Engineer: The target is NrdI from Bartonella henselae: MGLIVYYSSATGNTEYFVSQLDQRLFKIDKKKPSMLVDEPYVLVVPTYADGEGKMAVPKAVIRFLNEDENRKLIRGVIGGGNRNFGRYYSLASKIIAEKCFVPCLYRFELRGTEEDIICVKKGLERFWKQLV

The starting binder is a nanobody, numbered sequentially along its chain: EVQLVESGGGVVQPGRSLRLSCAASGFTISSNFMHWVRQAPGKGLEWIGNIWIEGDTDYNPSLKSLVTISRDDSTNTLYLQMNSLRAEDTAIYYCARAGGGAGYFALIGGSSVSWGKGTLVTVSS

Backbone model:
């Protein structure tokens, strides 16, 4: 069992997804100052865009990752999105993976399917063991 | 019947480049999430990267500057370009089709994976 840090908008899709993973959760709250984590984590982040990829990474997530203590502990990112926003439906996860030098581990649509949950739960189990 | 056949391996000098191919039959590469994975002697499987249905790619960060994944939909073939090869890149290289969702977790956490037989790359002086 490990730590999932996540951001979820008013739609609640990301929160619905991560609540099914049986992991410890840390919610990025846009109303609070940057909070610090003290252990390795996987970030789960949605993409919200006007169909062209603008505003791909939520500002609260950017602020969280600008804290050096948080940035050095990220180990991977999982992206959520909506394919109706075009080709790059989970662009936020790709941007974060590139800038933080971590893998993009999975991408899911909307609130995720049962298959998505199964894959991510099993993937996380193995992934935490690989973090030595 | 699903088949994946890797080719292009062999002995290569350090610093050189090599392109591996994975010919697929029994399914359409562009409708599936495809991966490259390698296994060095005495080591576990190491994920290299994947290509998404839309053609976007994700890579293992430790290998990102050295590799490029592409595909040719007209020949149903997946490619791995490797540059500046080192002795530590000696491994059996596999292509794989992961069942289920998308990304690295679909490969290691998914319920079904189709593997090729692999192609050996030896980087030696």
């Amino acid at each position: 069992m490990g730590l999932i840090v996540y951001y979820s908008s008013a739609t609640g899709n990301t929160e619905y997804f991560v609540s099914q993973l049986d992991q410890r959760l840390f919610k990025i709250d846009k109303k609070k100052p940057s909070m610090l984590v003290d252990e390795p984590y996987v970030l789960v982040v949605p993409t919200y865009a006007d169909g062209e990829g603008k505003m791909a990474v939520p500002k609260a997530v950017i602020r969280f990752l600008n804290e050096d203590e948080n940035r050095k502990l990220i180990r991977g990112v999982i992206g959520g999105g909506n394919r109706n926003f075009g080709r790059y439906y989970s662009l936020a996860s790709k941007i974060i993976a590139e800038k933080c030098f971590v893998p993009c581990l999975y991408r899911f649509e909307l609130r995720g399917t049962e298959e998505d949950i199964i894959c991510v739960k099993k993937g996380l189990e193995r992934f935490w063991k690989q973090l030595v | 019947e699903v088949q994946l056949v890797e080719s292009g391996g062999g002995v290569v000098q350090p610093g050189r480049s090599l392109r591996l191919s994975c010919a697929a039959s029994g399914f359409t590469i562009s409708s599936n999430f495809m991966h490259w994975v390698r296994q060095a002697p005495g080591k576990g499987l190491e994920w290299i990267g994947n290509i998404w249905i839309e053609g976007d790619t994700d890579y293992n960060p430790s290998l990102k500057s050295l590799v490029t994944i592409s595909r040719d939909d007209s020949t149903n073939t997946l490619y791995l370009q490797m540059n500046s090869l080192r002795a530590e890149d000696t491994a059996i290289y596999y292509c794989a089709r992961a069942g289920g969702g998308a990304g690295y977790f679909a490969l290691i956490g998914g319920s079904s994976v189709s593997w090729g037989k692999g192609t050996l790359v030896t980087v030696s002086s």

Where do they meet?

Analyst: The binder's CDR3 pairs backbone to backbone with target L105 and R107, and sets F105 in a hydrophobic pocket lined by target I78, L105, Y106, V120, G123, L124 and F127. Acidic CDR2 residues meet target R83, K94 and R107. All structures and binding effects here are predictions and could be mistaken.

Engineer: Does the first trial, D56T, make it a weaker binder?

Analyst: No, predicted binding is about the same, and the start remains the baseline. In CDR2, threonine still rests against target K94 but loses aspartate's salt bridges to K94 and R107, suggesting this charge is dispensable.

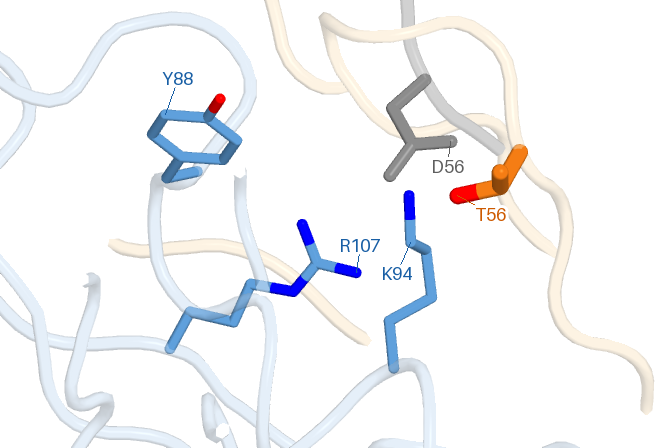
D56T, with the old side chain gray, the new one orange, and target Y88, K94 and R107 blue. In every panel, a dashed line is a polar contact in that particular model; the description keeps to bonds found in a majority of the models.

Engineer: How does F105T/G109Y change binding?

Analyst: It erodes predicted binding, so the baseline stays. Phenylalanine filled the pocket and glycine grazed the target helix around C119, but the variant cannot be placed reliably. Threonine may underfill the pocket, or tyrosine may crowd the helix.

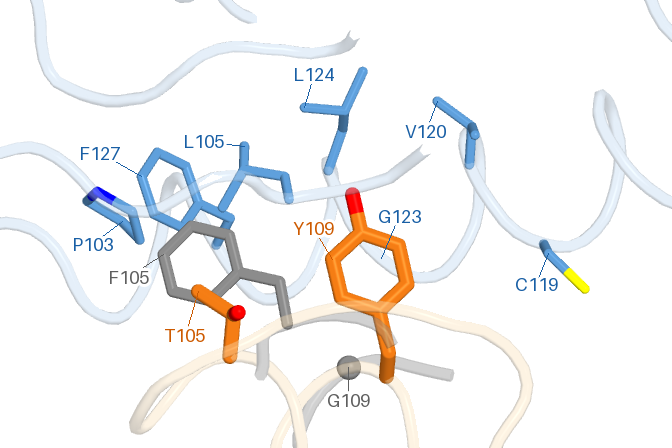
F105T/G109Y near target L105, C119 and F127, with the old binder overlaid on the new pose.

Engineer: Is G100P/F105L expected to increase affinity?

Analyst: Yes, a large increase is expected, and this becomes the baseline. In CDR3, proline trades glycine's backbone hydrogen bond to target E115 for packing against E115 and C119. Leucine keeps phenylalanine's backbone pairing and all its pocket contacts except target V120. Proline may also stiffen the loop, but neither edit is tested alone.

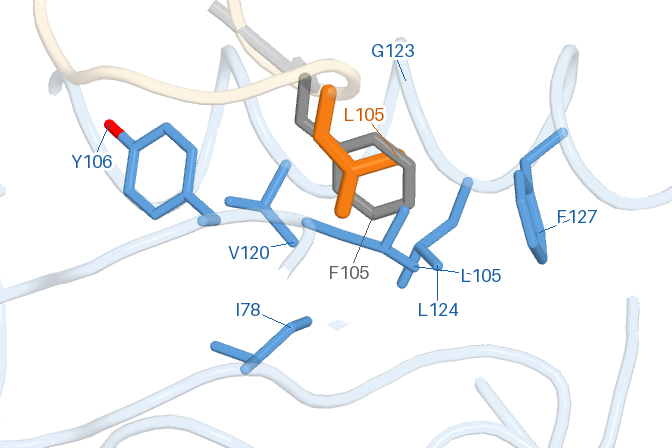
F105L among target I78, L105, Y106, L124 and F127.

Engineer: Does W52T/E54Y/P100F/A106N weaken binding?

Analyst: Probably, by the prediction, so the baseline holds. In CDR2, threonine loses tryptophan's contacts with target C104 and Y106, and tyrosine gives up glutamate's salt bridges to R83 and R107. In CDR3, phenylalanine leaves proline's site for target R83, Y89 and E109, while asparagine adds a contact with C119. Lost charge pairing could matter, though the effects cannot be separated.

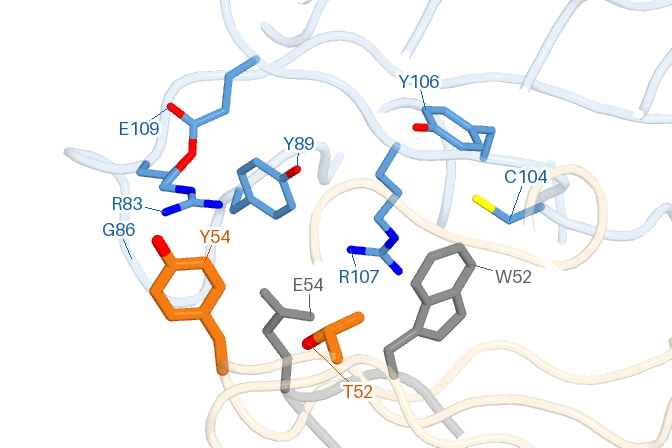
E54Y and W52T beside target R83, Y89, Y106 and R107.

Engineer: Briefly, what does I108L do to binding?

Analyst: It boosts predicted binding and is carried forward. Both CDR3 side chains lie against target G123, R126 and F127, with a backbone hydrogen bond to R126. The contacts don't explain the gain.

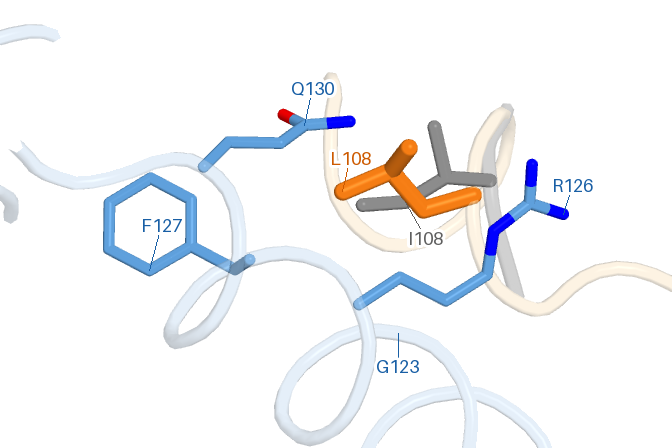
I108L beside target G123, R126, F127 and Q130.

Engineer: Should W52L raise affinity?

Analyst: Yes, a slight rise is expected, making this the baseline. Leucine keeps tryptophan's contact with target R107 but drops C104 and Y106. Nearby, binder D58 gains salt bridges to target K94 and R107, while binder E54 and D56 lose theirs to R107. The smaller side chain may let these charges pair more favorably.

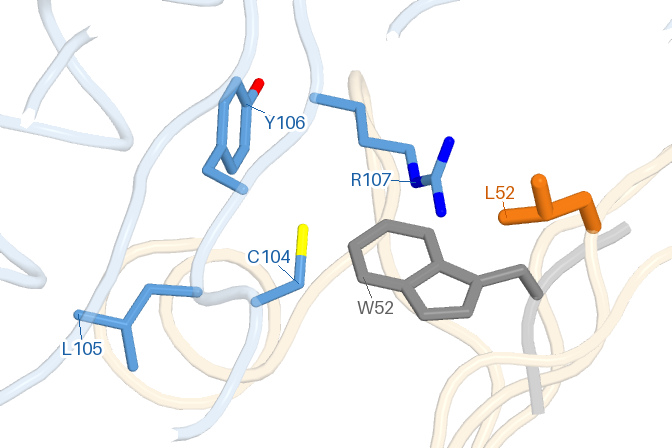
W52L near target C104, L105, Y106 and R107.

Engineer: Does D58N make the nanobody a weaker binder?

Analyst: Yes, far weaker in the prediction, so aspartate stays. It bridged target K94 and R107, which asparagine only brushes. The two side chains are nearly the same size, so lost charge is the likely cause. New salt bridges from binder E54 and D56 apparently cannot compensate.

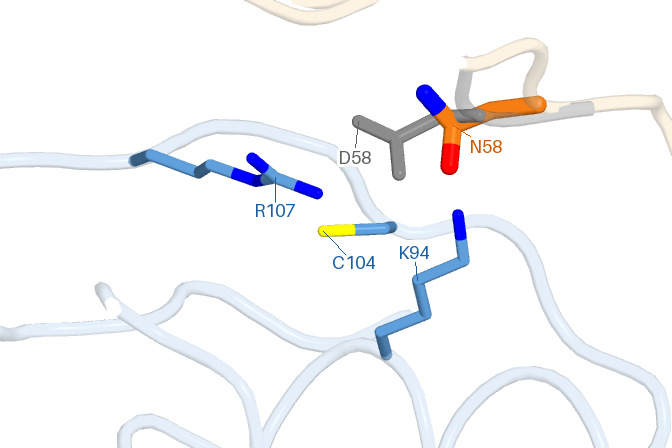
D58N with target K94, C104 and R107.

Engineer: Explain how L105E changes binding.

Analyst: It sharply erodes predicted binding, and the baseline stands. The binder's leucine occupied the hydrophobic pocket, whereas the glutamate variant has no dependable bound position. Burying a charge among nonpolar side chains probably costs too much.

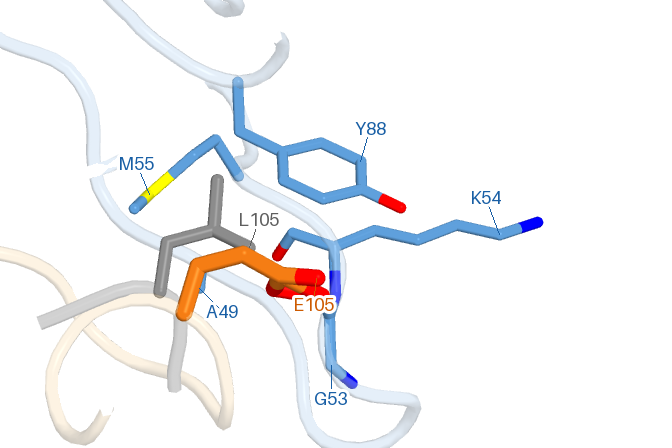
L105E with target A49, K54, M55 and Y88, the old binder superimposed on the new pose.

Engineer: Is L52W/D58Q/P100H/L108E expected to improve affinity?

Analyst: No; a large decrease is expected, and none of it is kept. The modelled placement is too uncertain to read new contacts. The edits remove the charge that paired with target K94 and R107, restore bulk beside R107, replace the proline against E115, and put an acid where leucine met F127. Several could contribute.

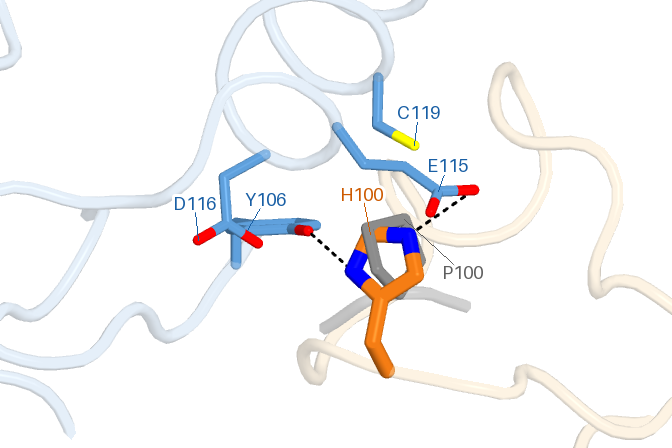
P100H near target Y106, E115, D116 and C119.

Engineer: Does Y104T weaken binding?

Analyst: Yes, weaker binding is predicted, so tyrosine remains. Threonine preserves this CDR3 position's backbone pairing and packing with target L105, but loses the contacts with F127 and Q130, including the hydrogen bond to Q130. It seems too short to reach that helix.

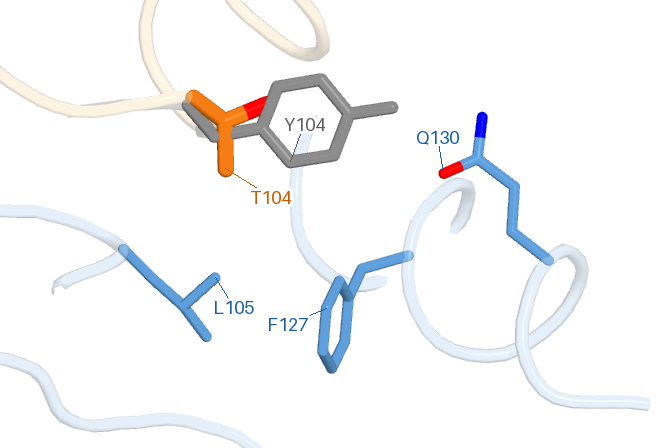
Y104T beside target L105, F127 and Q130.

Engineer: What is the effect of N32Y/L107I/G109A/S111I on binding?

Analyst: It boosts predicted binding, and all four edits join the baseline. Where glycine only skimmed the helix, alanine sits against target C119 and K122, with a backbone hydrogen bond to R126. Isoleucine 111 reaches target I118 and K122, where serine had no lasting contact. Binder positions 32, in CDR1, and 107 make no consistent contact before or after. Extra nonpolar packing from CDR3 is a plausible explanation, though no edit is isolated.

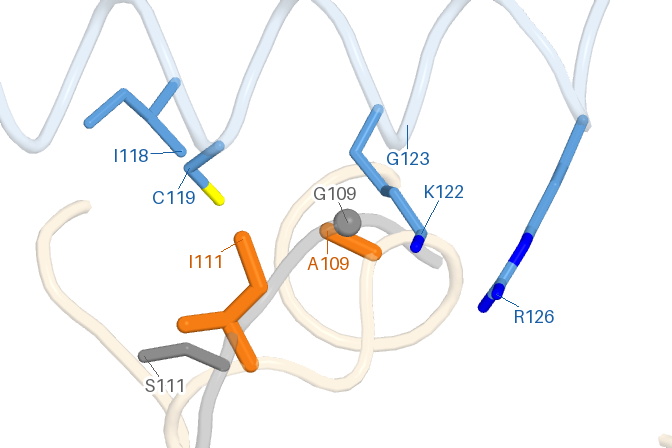
G109A and S111I alongside target I118, C119, K122 and R126.

Engineer: Would you expect higher affinity from D58N/P100H?

Analyst: No; a large drop is expected, leaving the baseline unchanged. Asparagine loses aspartate's salt bridge to target R107 and its close contact with C104. Histidine keeps proline's packing partners and adds hydrogen bonds to target Y106, E115 and D116. D58N alone was very costly earlier, so it may account for this, leaving histidine's effect unclear.

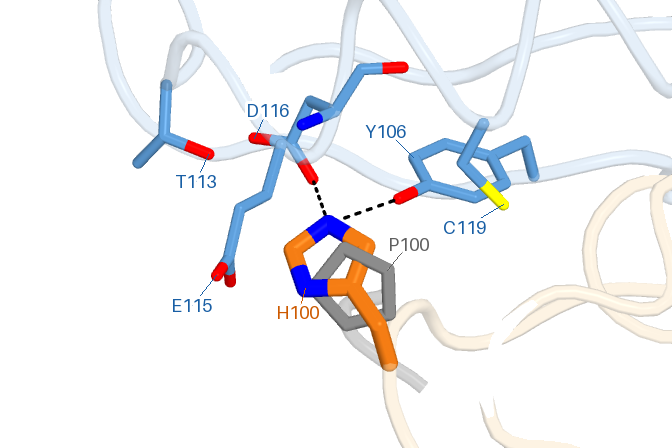
P100H among target Y106, T113, E115, D116 and C119.

Engineer: Does T57E/P100L/L105Y/A106W give a weaker binder?

Analyst: Yes, it is predicted to be far weaker and is set aside. In the baseline, binder T57's backbone bonds to target K94, proline meets the helix, leucine fills the pocket, and alanine lightly touches target Y106 and C119. The variant has no trustworthy pose. Tyrosine's hydroxyl may suit the pocket poorly, and tryptophan may crowd its rim.

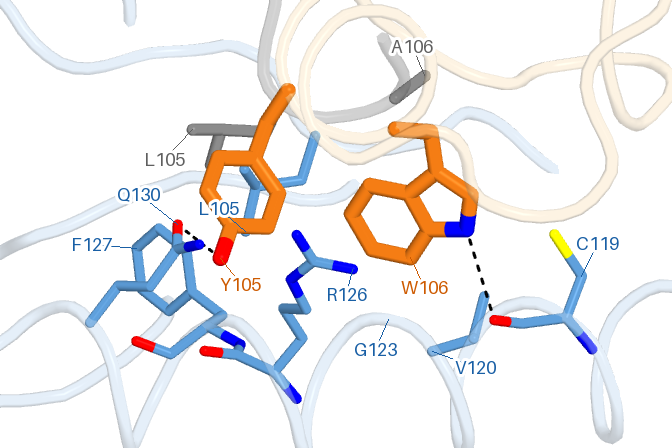
L105Y and A106W near target L105, C119 and F127, with the old binder overlaid on the new pose.

Engineer: How does T57I/P100H/L105F/L108I affect binding?

Analyst: It greatly erodes predicted binding, so the baseline is retained. Isoleucine 57 keeps the backbone bond to target K94, and phenylalanine touches the same pocket residues as leucine. Histidine loses proline's contacts with target D116 and C119. Isoleucine 108 shifts from target F127 and Q130 to G123 and R126, losing the backbone bond to R126. A poorer fit along the helix is plausible, consistent with the earlier preference for leucine at 108.

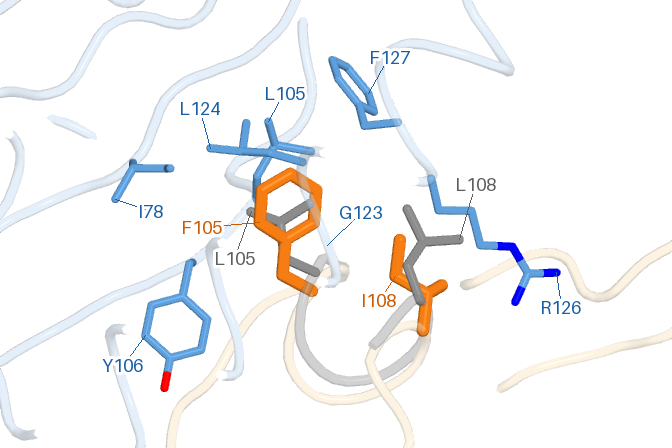
L105F and L108I among target I78, L105, G123, R126 and F127.

Engineer: Which design is best overall?

Analyst: The one carrying N32Y/W52L/G100P/F105L/L107I/I108L/G109A/S111I. It is predicted to bind far better than the start, with a confidently modelled interface: EVQLVESGGGVVQPGRSLRLSCAASGFTISSYFMHWVRQAPGKGLEWIGNILIEGDTDYNPSLKSLVTISRDDSTNTLYLQMNSLRAEDTAIYYCARAGPGAGYLAILAGISVSWGKGTLVTVSS

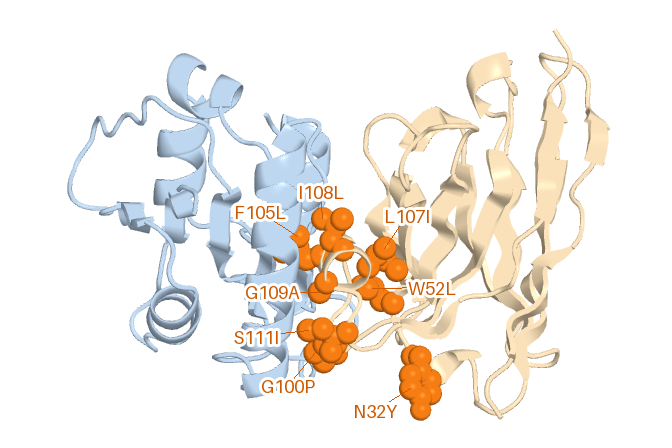
The final complex, with the target pale blue, the binder pale orange, and side chains that differ from the start as orange spheres.

Engineer: What does this target want from a binder?

Analyst: The predictions favor a hydrophobic CDR3 supported by a well-placed acid in CDR2. Binder position 105 needs a nonpolar pocket filler: leucine and phenylalanine both fit, and the best design has leucine. Tyrosine at 104 spans target L105, F127 and Q130, and leucine is preferred to isoleucine at 108. Binder P100, A109 and I111 cover the helix, though each was favored only alongside other edits.

In CDR2, the predictions favor aspartate at 58, facing target R107, and slightly prefer leucine to tryptophan at 52, while the charge at 56 appears optional. They argue against neutralizing binder 58, shortening 104 or charging 105. Less certainly, they also disfavor threonine or tyrosine in the pocket.